Side-chain swaps in a nanobody against enterobactin synthase component D

The target was enterobactin synthase component D from Bacteroidales: MPLFATYESPRRAIWQITESSEELFAHFADREKQLPALEKIKTEKRRTEWLAVRLLLKELLGEEAVIAYHPNGAPFLPDHPLSISISHTNGYAAVLLQKDKPAGIDIEYRSDRIQKIRERFLSEAENNAIDPAHTSEHLLIYWCAKETLFKLIPEEEIDFREHLHIHPFPYATTGILSISESRSPHKRTYQLRYEVNEEFVVVWEE

The starting nanobody, numbered sequentially along its chain, was: QVQLVESGGGLVQPGRSLRLSCAASGYTFPIIYMAWYRQAPGKQRELVASIFLHGKATYADSVKGRFTISRDNGKNTVYLQMNSLKPEDTAVYYCNVDDEDYWGQGTQVTVSS

Predicted starting complex, target first:
């Protein structure tokens, strides 16, 4: 099943990538328009991610649409009055659309590898708040939350340990967390939603 | 099977530049954290520079302002641009991903008159 899930409020969708790039490409109506960009992508893995993202966008909009990129690499929709966020991980791609505010989503495949780098992106206080019964899952929520916030704020010199602060919360497989940033002039606090299942962790701004 | 292949080392005079590359293959997941370490003869391996998936970089004090780390996420490749090289930069340089205890052969950098 290529399309994994679609959601409202905010509009978002997840694709489970099981197809070849040729199979994904066959779903497009205007393949000639897609081909020049697709030919520049060197690996099959990246081609499938690129195509899956465009199919997700087609599903959410009901039509094929163009994704353009700002100089900093952030995506935007030149022909639609919506903000877009894109994330992909091992075997999954996610797209989220927002109206009248920035879009943020991050998806990460479940793995214990995050435990090895926890000191690289968490403060001592944040590390002390990690549930020892669910260490990898809880760390992945923290990582995804910081990646999501990084997409929502325009600052480029962000230190995840110094500038992004997740308020303590007990582990659960779904929930809401609060995260503050100290880098921008506004020094805002954001509410992010998260879900953990057997395959991945996903975090987004509602 | 995962592999780390470092390249770009060589023998150079003080003040010159080198650009190191490291290709990581066999990973089916996005690599969150990539780093360059170096090890001089008789010394411990030390962190030189590191970079997260989103591009945030950190540097050892001894290389700040001279070295620049970057990554190409599409190729799972990390780079180290080394400018204003000094004799004390002489070492074997290794890349590392996600702080795993797995190392390639490294690439020798020698800075001498």
């Amino acid at each position: 099943m290529p399309l994994f899930a679609t959601y409202e409020s905010p509009r978002r969708a997840i694709w489970q990538i099981t197809e070849s790039s040729e199979e994904l490409f066959a779903h497009f109506a205007d393949r000639e328009k897609q081909l020049p960009a697709l030919e520049k992508i060197k690996t099959e893995k990246r081609r499938t991610e690129w195509l899956a993202v465009r199919l997700l966008l087609k599903e959410l909009l009901g039509e094929e649409a163009v994704i353009a990129y700002h100089p900093n690499g952030a995506p935007f929709l030149p022909d639609h009055p919506l903000s877009i966020s894109i994330s992909h991980t091992n075997g999954y791609a996610a797209v989220l659309l927002q109206k009248d505010k920035p879009a943020g989503i991050d998806i990460e495949y479940r793995s214990d590898r995050i435990q090895k780098i926890r000191e690289r992106f968490l403060s001592e206080a944040e590390n002390n708040a990690i549930d020892p019964a669910h260490t990898s899952e809880h760390l992945l929520i923290y990582w995804c939350a910081k990646e999501t916030l990084f997409k929502l704020i325009p600052e480029e010199e962000i230190d995840f340990r110094e500038h992004l602060h997740i308020h303590p919360f007990p582990y659960a497989t779904t929930g809401i967390l609060s995260i503050s940033e100290s880098r921008s002039p506004h020094k805002r606090t954001y509410q992010l939603r998260y879900e953990v299942n057997e395959e991945f962790v996903v975090v987004w701004e509602e | 099977q995962v592999q780390l292949v470092e390249s770009g080392g060589g023998l150079v005079q003080p003040g010159r530049s080198l650009r190191l590359s490291c290709a990581a293959s066999g990973y089916t997941f996005p690599i969150i954290y990539m780093a360059w370490y170096r090890q001089a003869p008789g010394k411990q391996r030390e962190l030189v520079a590191s970079i997260f998936l989103h591009g945030k970089a950190t540097y050892a004090d001894s290389v700040k302002g001279r070295f620049t780390i970057s990554r190409d996420n599409g190729k799972n490749t990390v780079y180290l641009q080394m400018n204003s090289l000094k004799p004390e930069d002489t070492a074997v340089y290794y890349c590392n991903v996600d702080d795993e205890d797995y190392w390639g052969q490294g690439t020798q950098v020698t800075v001498s008159s």

All structures and effects described here were predicted by computation, and none was measured in an experiment.

Trial 1. Our calculations indicated that F52→R, in the binder's CDR2, strongly disfavored complex formation. The phenylalanine had rested against target R120, F121 and W143, whereas the arginine variant could not be placed reliably. A positive charge probably suited neither the aromatic surface nor the neighboring arginine. The starting design remained the baseline, the best design so far.

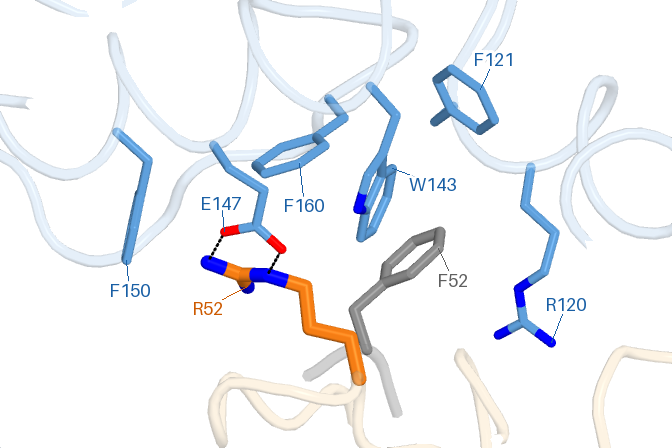
F52→R with target R120, F121 and W143, showing the old side chain in gray, the new one in orange and target residues in blue. In every panel, a dashed line is a polar contact in that particular model; the description keeps to bonds found in a majority of the models.

Trial 2. As a result of D99→V in CDR3, predicted affinity decreased. The aspartate had lain against target K116 and I117 and formed a salt bridge with R120. Valine gave no dependable pose, so its contacts were unknown, but this basic stretch of helix likely preferred a negative partner. D99 stayed.

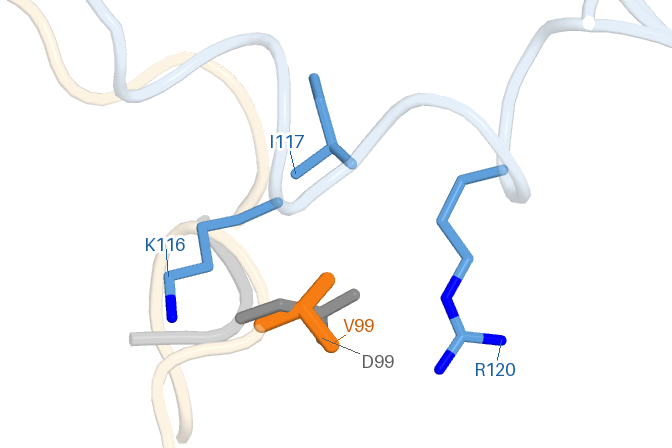
D99→V beside target K116, I117 and R120.

Trial 3. The computed verdict on F29→G in CDR1 was greatly improved binding. The ring had leaned on target Y109 and R113. Without it, the backbones of binder T28, G29 and P30 all hydrogen-bonded to R113, although binder E100 lost its salt bridge to that residue. Removing the side chain apparently let the loop's main chain reach the arginine. This design became the baseline.

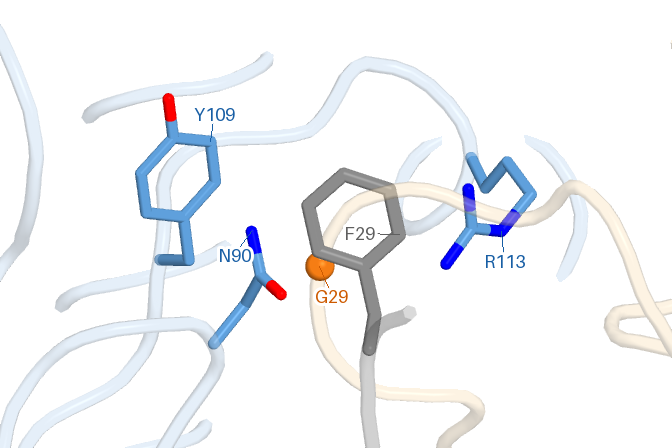
F29→G near target N90, Y109 and R113.

Trial 4. The effect of T28→A in CDR1 was to leave predicted target engagement comparable to the baseline. Both residues hydrogen-bonded to target R113 through the backbone, a bond that needs no particular side chain. The swap was not carried forward.

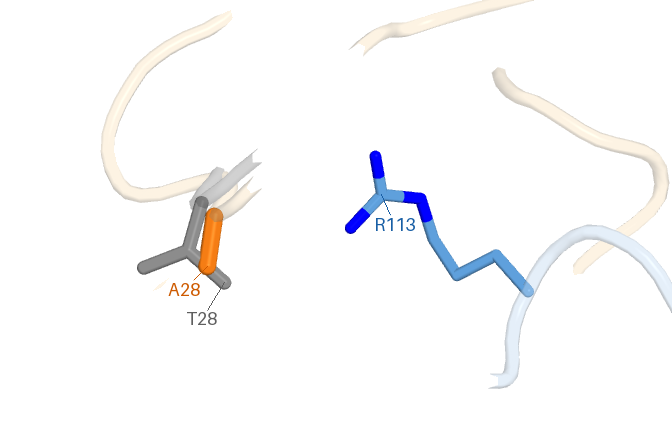
T28→A next to target R113.

Trial 5. When P30→Y was modeled in CDR1, the complex was destabilized. Proline had contacted target Y109 and made a backbone hydrogen bond to R113. Tyrosine instead reached target K45, H88 and T89, with hydrogen bonds to E49 and H88. Meanwhile, binder G29 and D98 both lost their contact with R113. The new bonds seemingly did not repay the looser hold on that arginine, and P30 was retained.

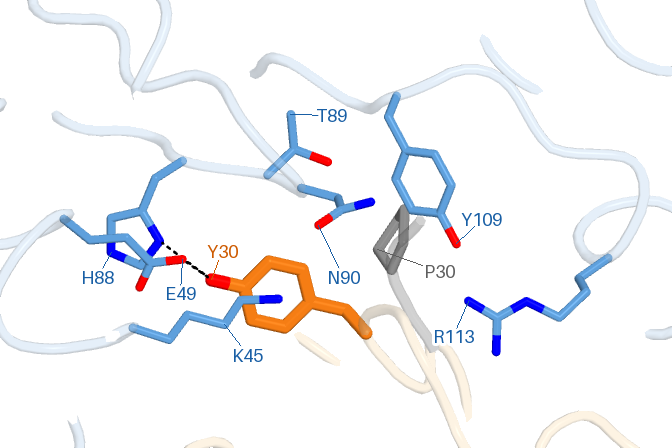
P30→Y among target K45, E49, H88, T89, Y109 and R113.

Trial 6. The binder bearing L53→K/K56→A in CDR2 was predicted to engage the target more tightly than the baseline. Leucine had only grazed target E108, W143 and E147, while lysine formed a salt bridge with E108. At position 56, a salt bridge to target E157 gave way to a faint contact with I158, and binder D99 no longer pressed against target R120. Lysine plausibly suited the acidic surroundings of position 53, but neither swap was tested alone. Both entered the baseline.

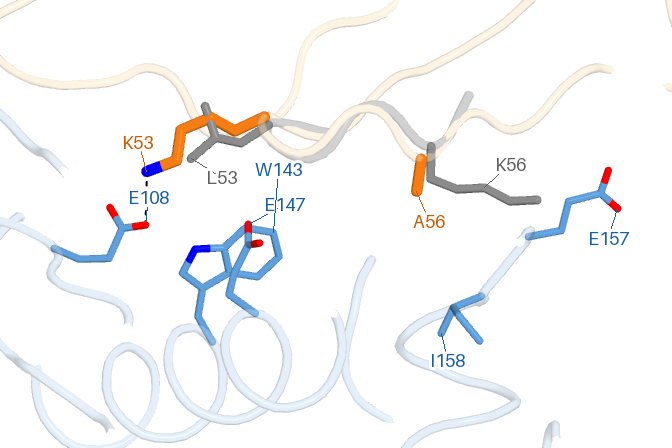
L53→K/K56→A with target E108, W143, E147, E157 and I158.

Trial 7. Our calculations indicated that Y33→G in CDR1 worked strongly against complex formation. Tyrosine had covered target I117 and R120 and hydrogen-bonded to R120, which glycine merely brushed. The binder shifted and picked up other contacts, including a salt bridge from its K53 to target D106. These apparently could not replace a ring lying along the helix, and the baseline stood.

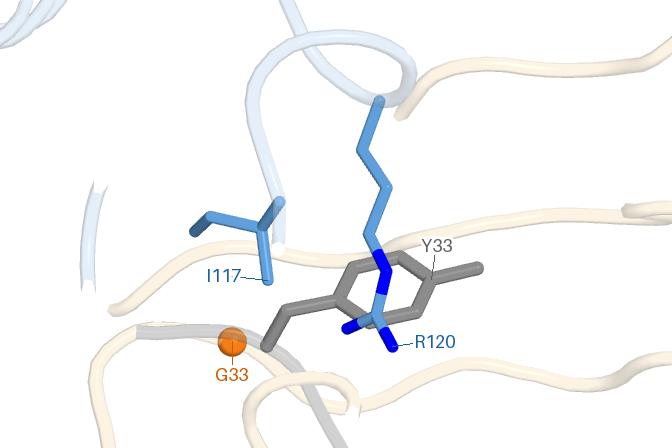
Y33→G facing target I117 and R120.

Trial 8. Following I32→L in CDR1, predicted affinity increased. Leucine kept isoleucine's contacts with target I117 and W143 and added E108 and R113. In CDR2, F52 took over contact with target F160 from H54, H54 reached target K151, and K53 hydrogen-bonded to the backbone of target H88. Leucine is the same size as isoleucine but branches farther from the backbone, which may have fitted this site better. The swap joined the baseline.

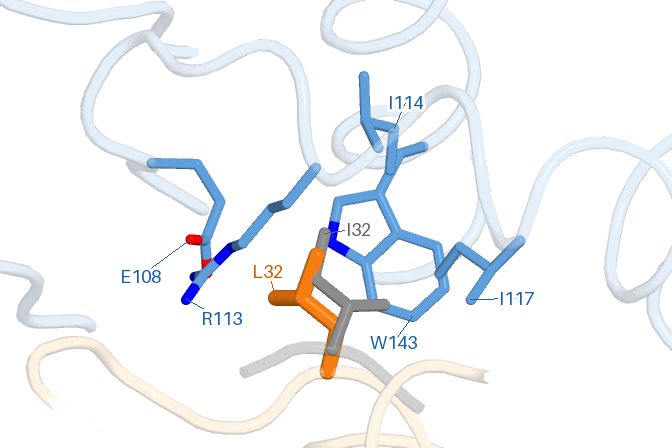
I32→L surrounded by target E108, R113, I114, I117 and W143.

Trial 9. For L32→F/A57→I, in CDR1 and CDR2, the computed verdict was reduced binding. Phenylalanine kept target I117 and W143 but traded E108 and R113 for S111, I114 and L140. Alanine had skimmed target I158, and isoleucine found no lasting partner. Binder T28 and G29 gained backbone bonds to R113, but the F52 and K53 contacts won in trial 8 disappeared. The larger ring may have unsettled the fit, though the two swaps could not be judged separately. Neither was kept.

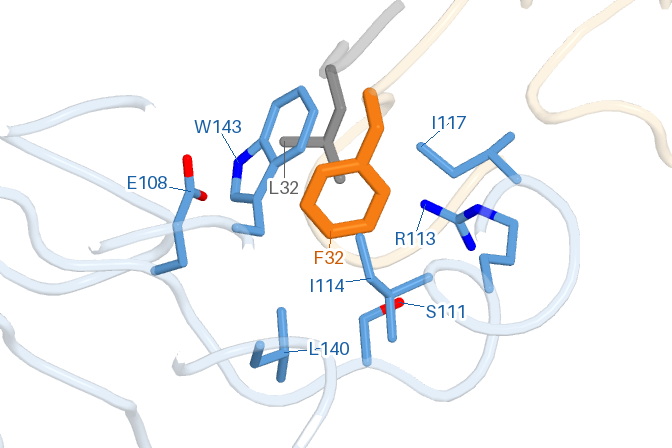
L32→F with target E108, S111, R113, I114, I117, L140 and W143.

Trial 10. Y33→D left predicted target engagement below that of the baseline. Aspartate still met target I117 and replaced tyrosine's hydrogen bond to R120 with a salt bridge, but it no longer lay against that arginine. Binder K53 also exchanged its bond to the target H88 backbone for a salt bridge with D106. Charge pairing seemed a poor substitute for the ring's broad surface, so Y33 stayed.

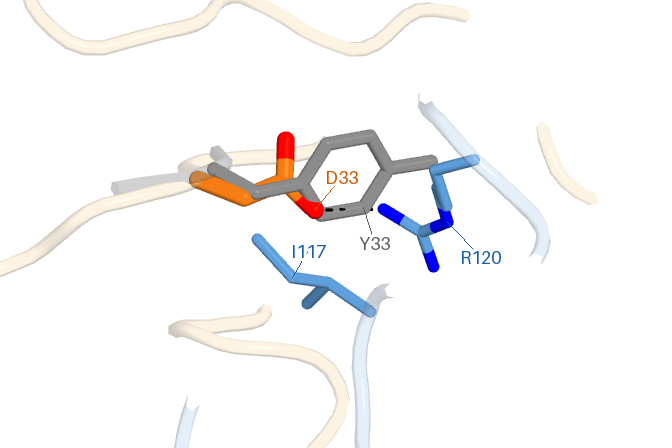
Y33→D opposite target I117 and R120.

Trial 11. When Y33→G was modeled again, now with L32 in place, the complex was severely destabilized. Glycine kept none of tyrosine's contacts with target I117 and R120. Binder L47 came against R120 as D99 eased away, and K53 again switched from target H88 to D106. Leucine next door evidently did not make the ring dispensable, and the baseline was unchanged.

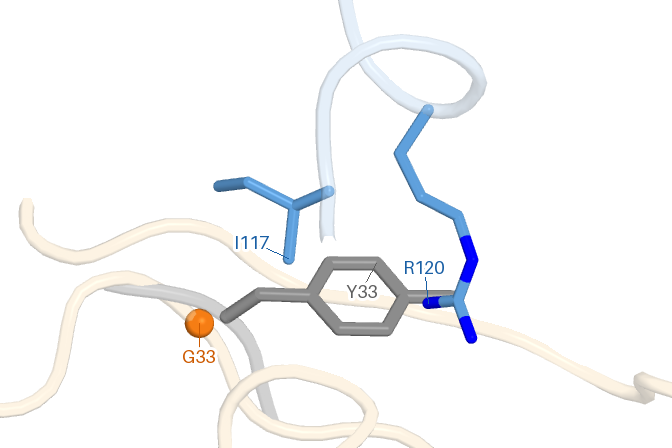
Y33→G in the L32 design, with target I117 and R120.

Trial 12. The binder bearing H54→W in CDR2 was expected to engage the target about as tightly as the baseline. Tryptophan preserved histidine's contacts with target E147, F150 and K151, added S87, and hydrogen-bonded to D106 instead of E147. Binder K53 gained bonds to target D106, I107 and E147 while losing the one to H88. The site seemed to accept either hydrogen-bonding ring, but the extra contacts brought no clear gain. H54 was retained.

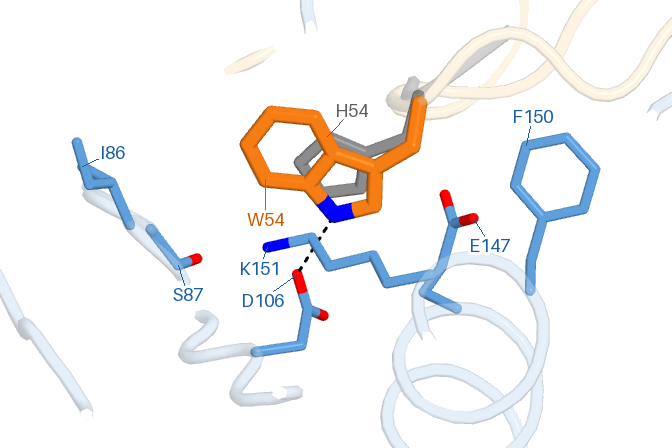
H54→W among target S87, D106, E147, F150 and K151.

Trial 13. Our calculations indicated that G55→I in CDR2 heavily disfavored the complex. Glycine had made marginal contact with target F150, and isoleucine did little more with F150 and N72. Binder L32 also traded target R113 for I114. These small changes did not explain so large a loss. One possibility is that the loop needed a backbone conformation open to glycine but difficult for a β-branched residue. G55 stayed.

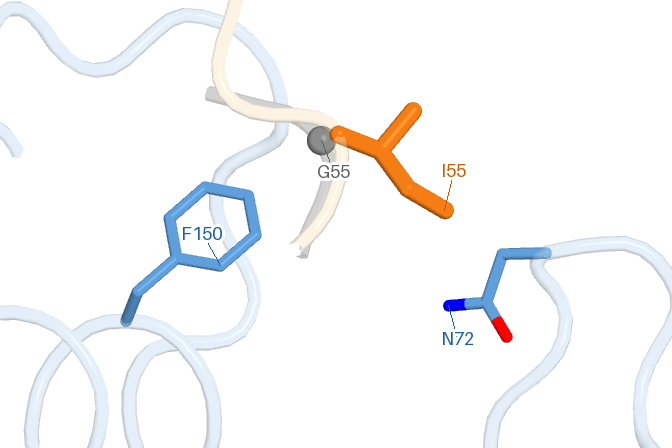
G55→I near target N72 and F150.

Trial 14. As a result of F52→W/K53→R in CDR2, predicted affinity fell sharply. Tryptophan kept target R120, F121 and W143 but exchanged F160 for I117. Arginine formed salt bridges with target E108 and E147 but lacked lysine's bond to the H88 backbone. Binder Y33, H54 and A56 lost target I117, K151 and F150, respectively, although H54 regained F160. Two larger neighbors may have crowded the interface, but the loss could not be assigned to either. Both were discarded.

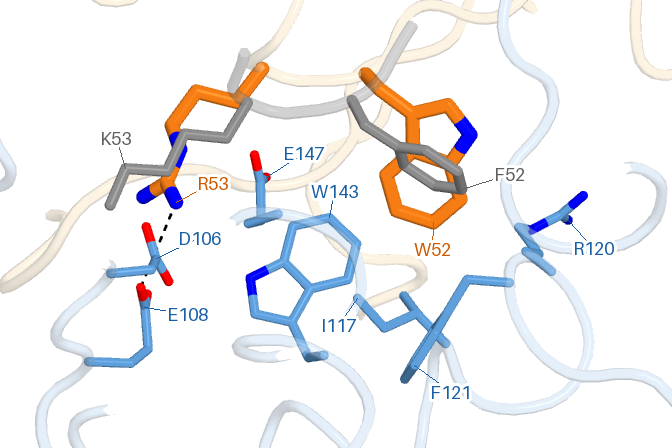
F52→W/K53→R with target E108, I117, R120, F121, W143 and E147.

Trial 15. The computed verdict on Y33→F was essentially unchanged binding. Phenylalanine covered target I117 and R120 as tyrosine had, without the hydrogen bond. Alongside the glycine and aspartate results, this suggested that the ring mattered and the hydroxyl added little. The baseline kept Y33.

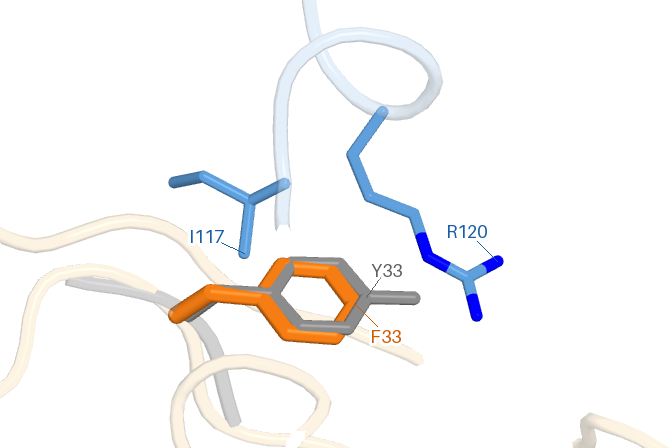
Y33→F against target I117 and R120.

The best design overall came from trial 8 and carried F29→G/I32→L/L53→K/K56→A. It had a confidently modeled interface and was predicted to bind far better than the starting nanobody. Its sequence was: QVQLVESGGGLVQPGRSLRLSCAASGYTGPILYMAWYRQAPGKQRELVASIFKHGAATYADSVKGRFTISRDNGKNTVYLQMNSLKPEDTAVYYCNVDDEDYWGQGTQVTVSS

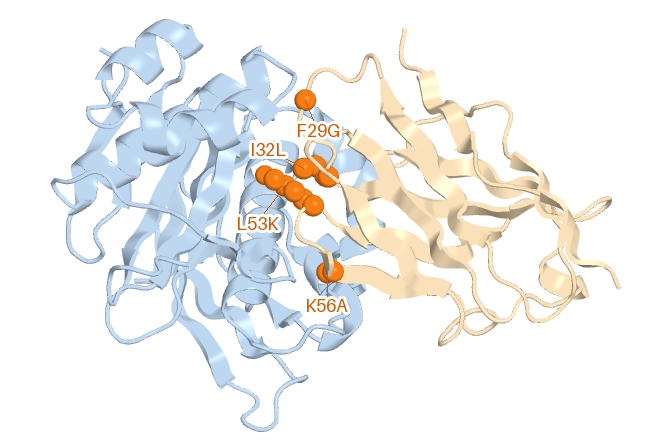
The final complex, with the target in pale blue, the binder in pale orange and side chains that differ from the start as orange spheres.

Against this target, the predictions favored nonpolar cover for the helical surface formed by I117, R120, F121 and W143. The binder supplied it with leucine at 32, tyrosine or phenylalanine at 33 and phenylalanine at 52. They favored an acidic side chain at binder position 99, paired with target R120, while binder E100 paired with target K116. In CDR1, glycine at 29 and proline at 30 appeared to help the backbone reach target R113. In CDR2, the preferred combination was lysine at 53, facing target E108, with alanine at 56. Histidine or tryptophan served at 54, against target E147, F150 and K151, followed by glycine at 55.

The predictions argued against bulky rings at binder positions 29 and 30, loss of the ring at 33, arginine at 52, isoleucine at 55 and valine at 99. They also disfavored L32→F/A57→I and F52→W/K53→R as pairs. Extra hydrogen bonds or salt bridges brought no predicted gain when they came at the expense of the hold on target R113 or the aromatic cover over target I117 and R120.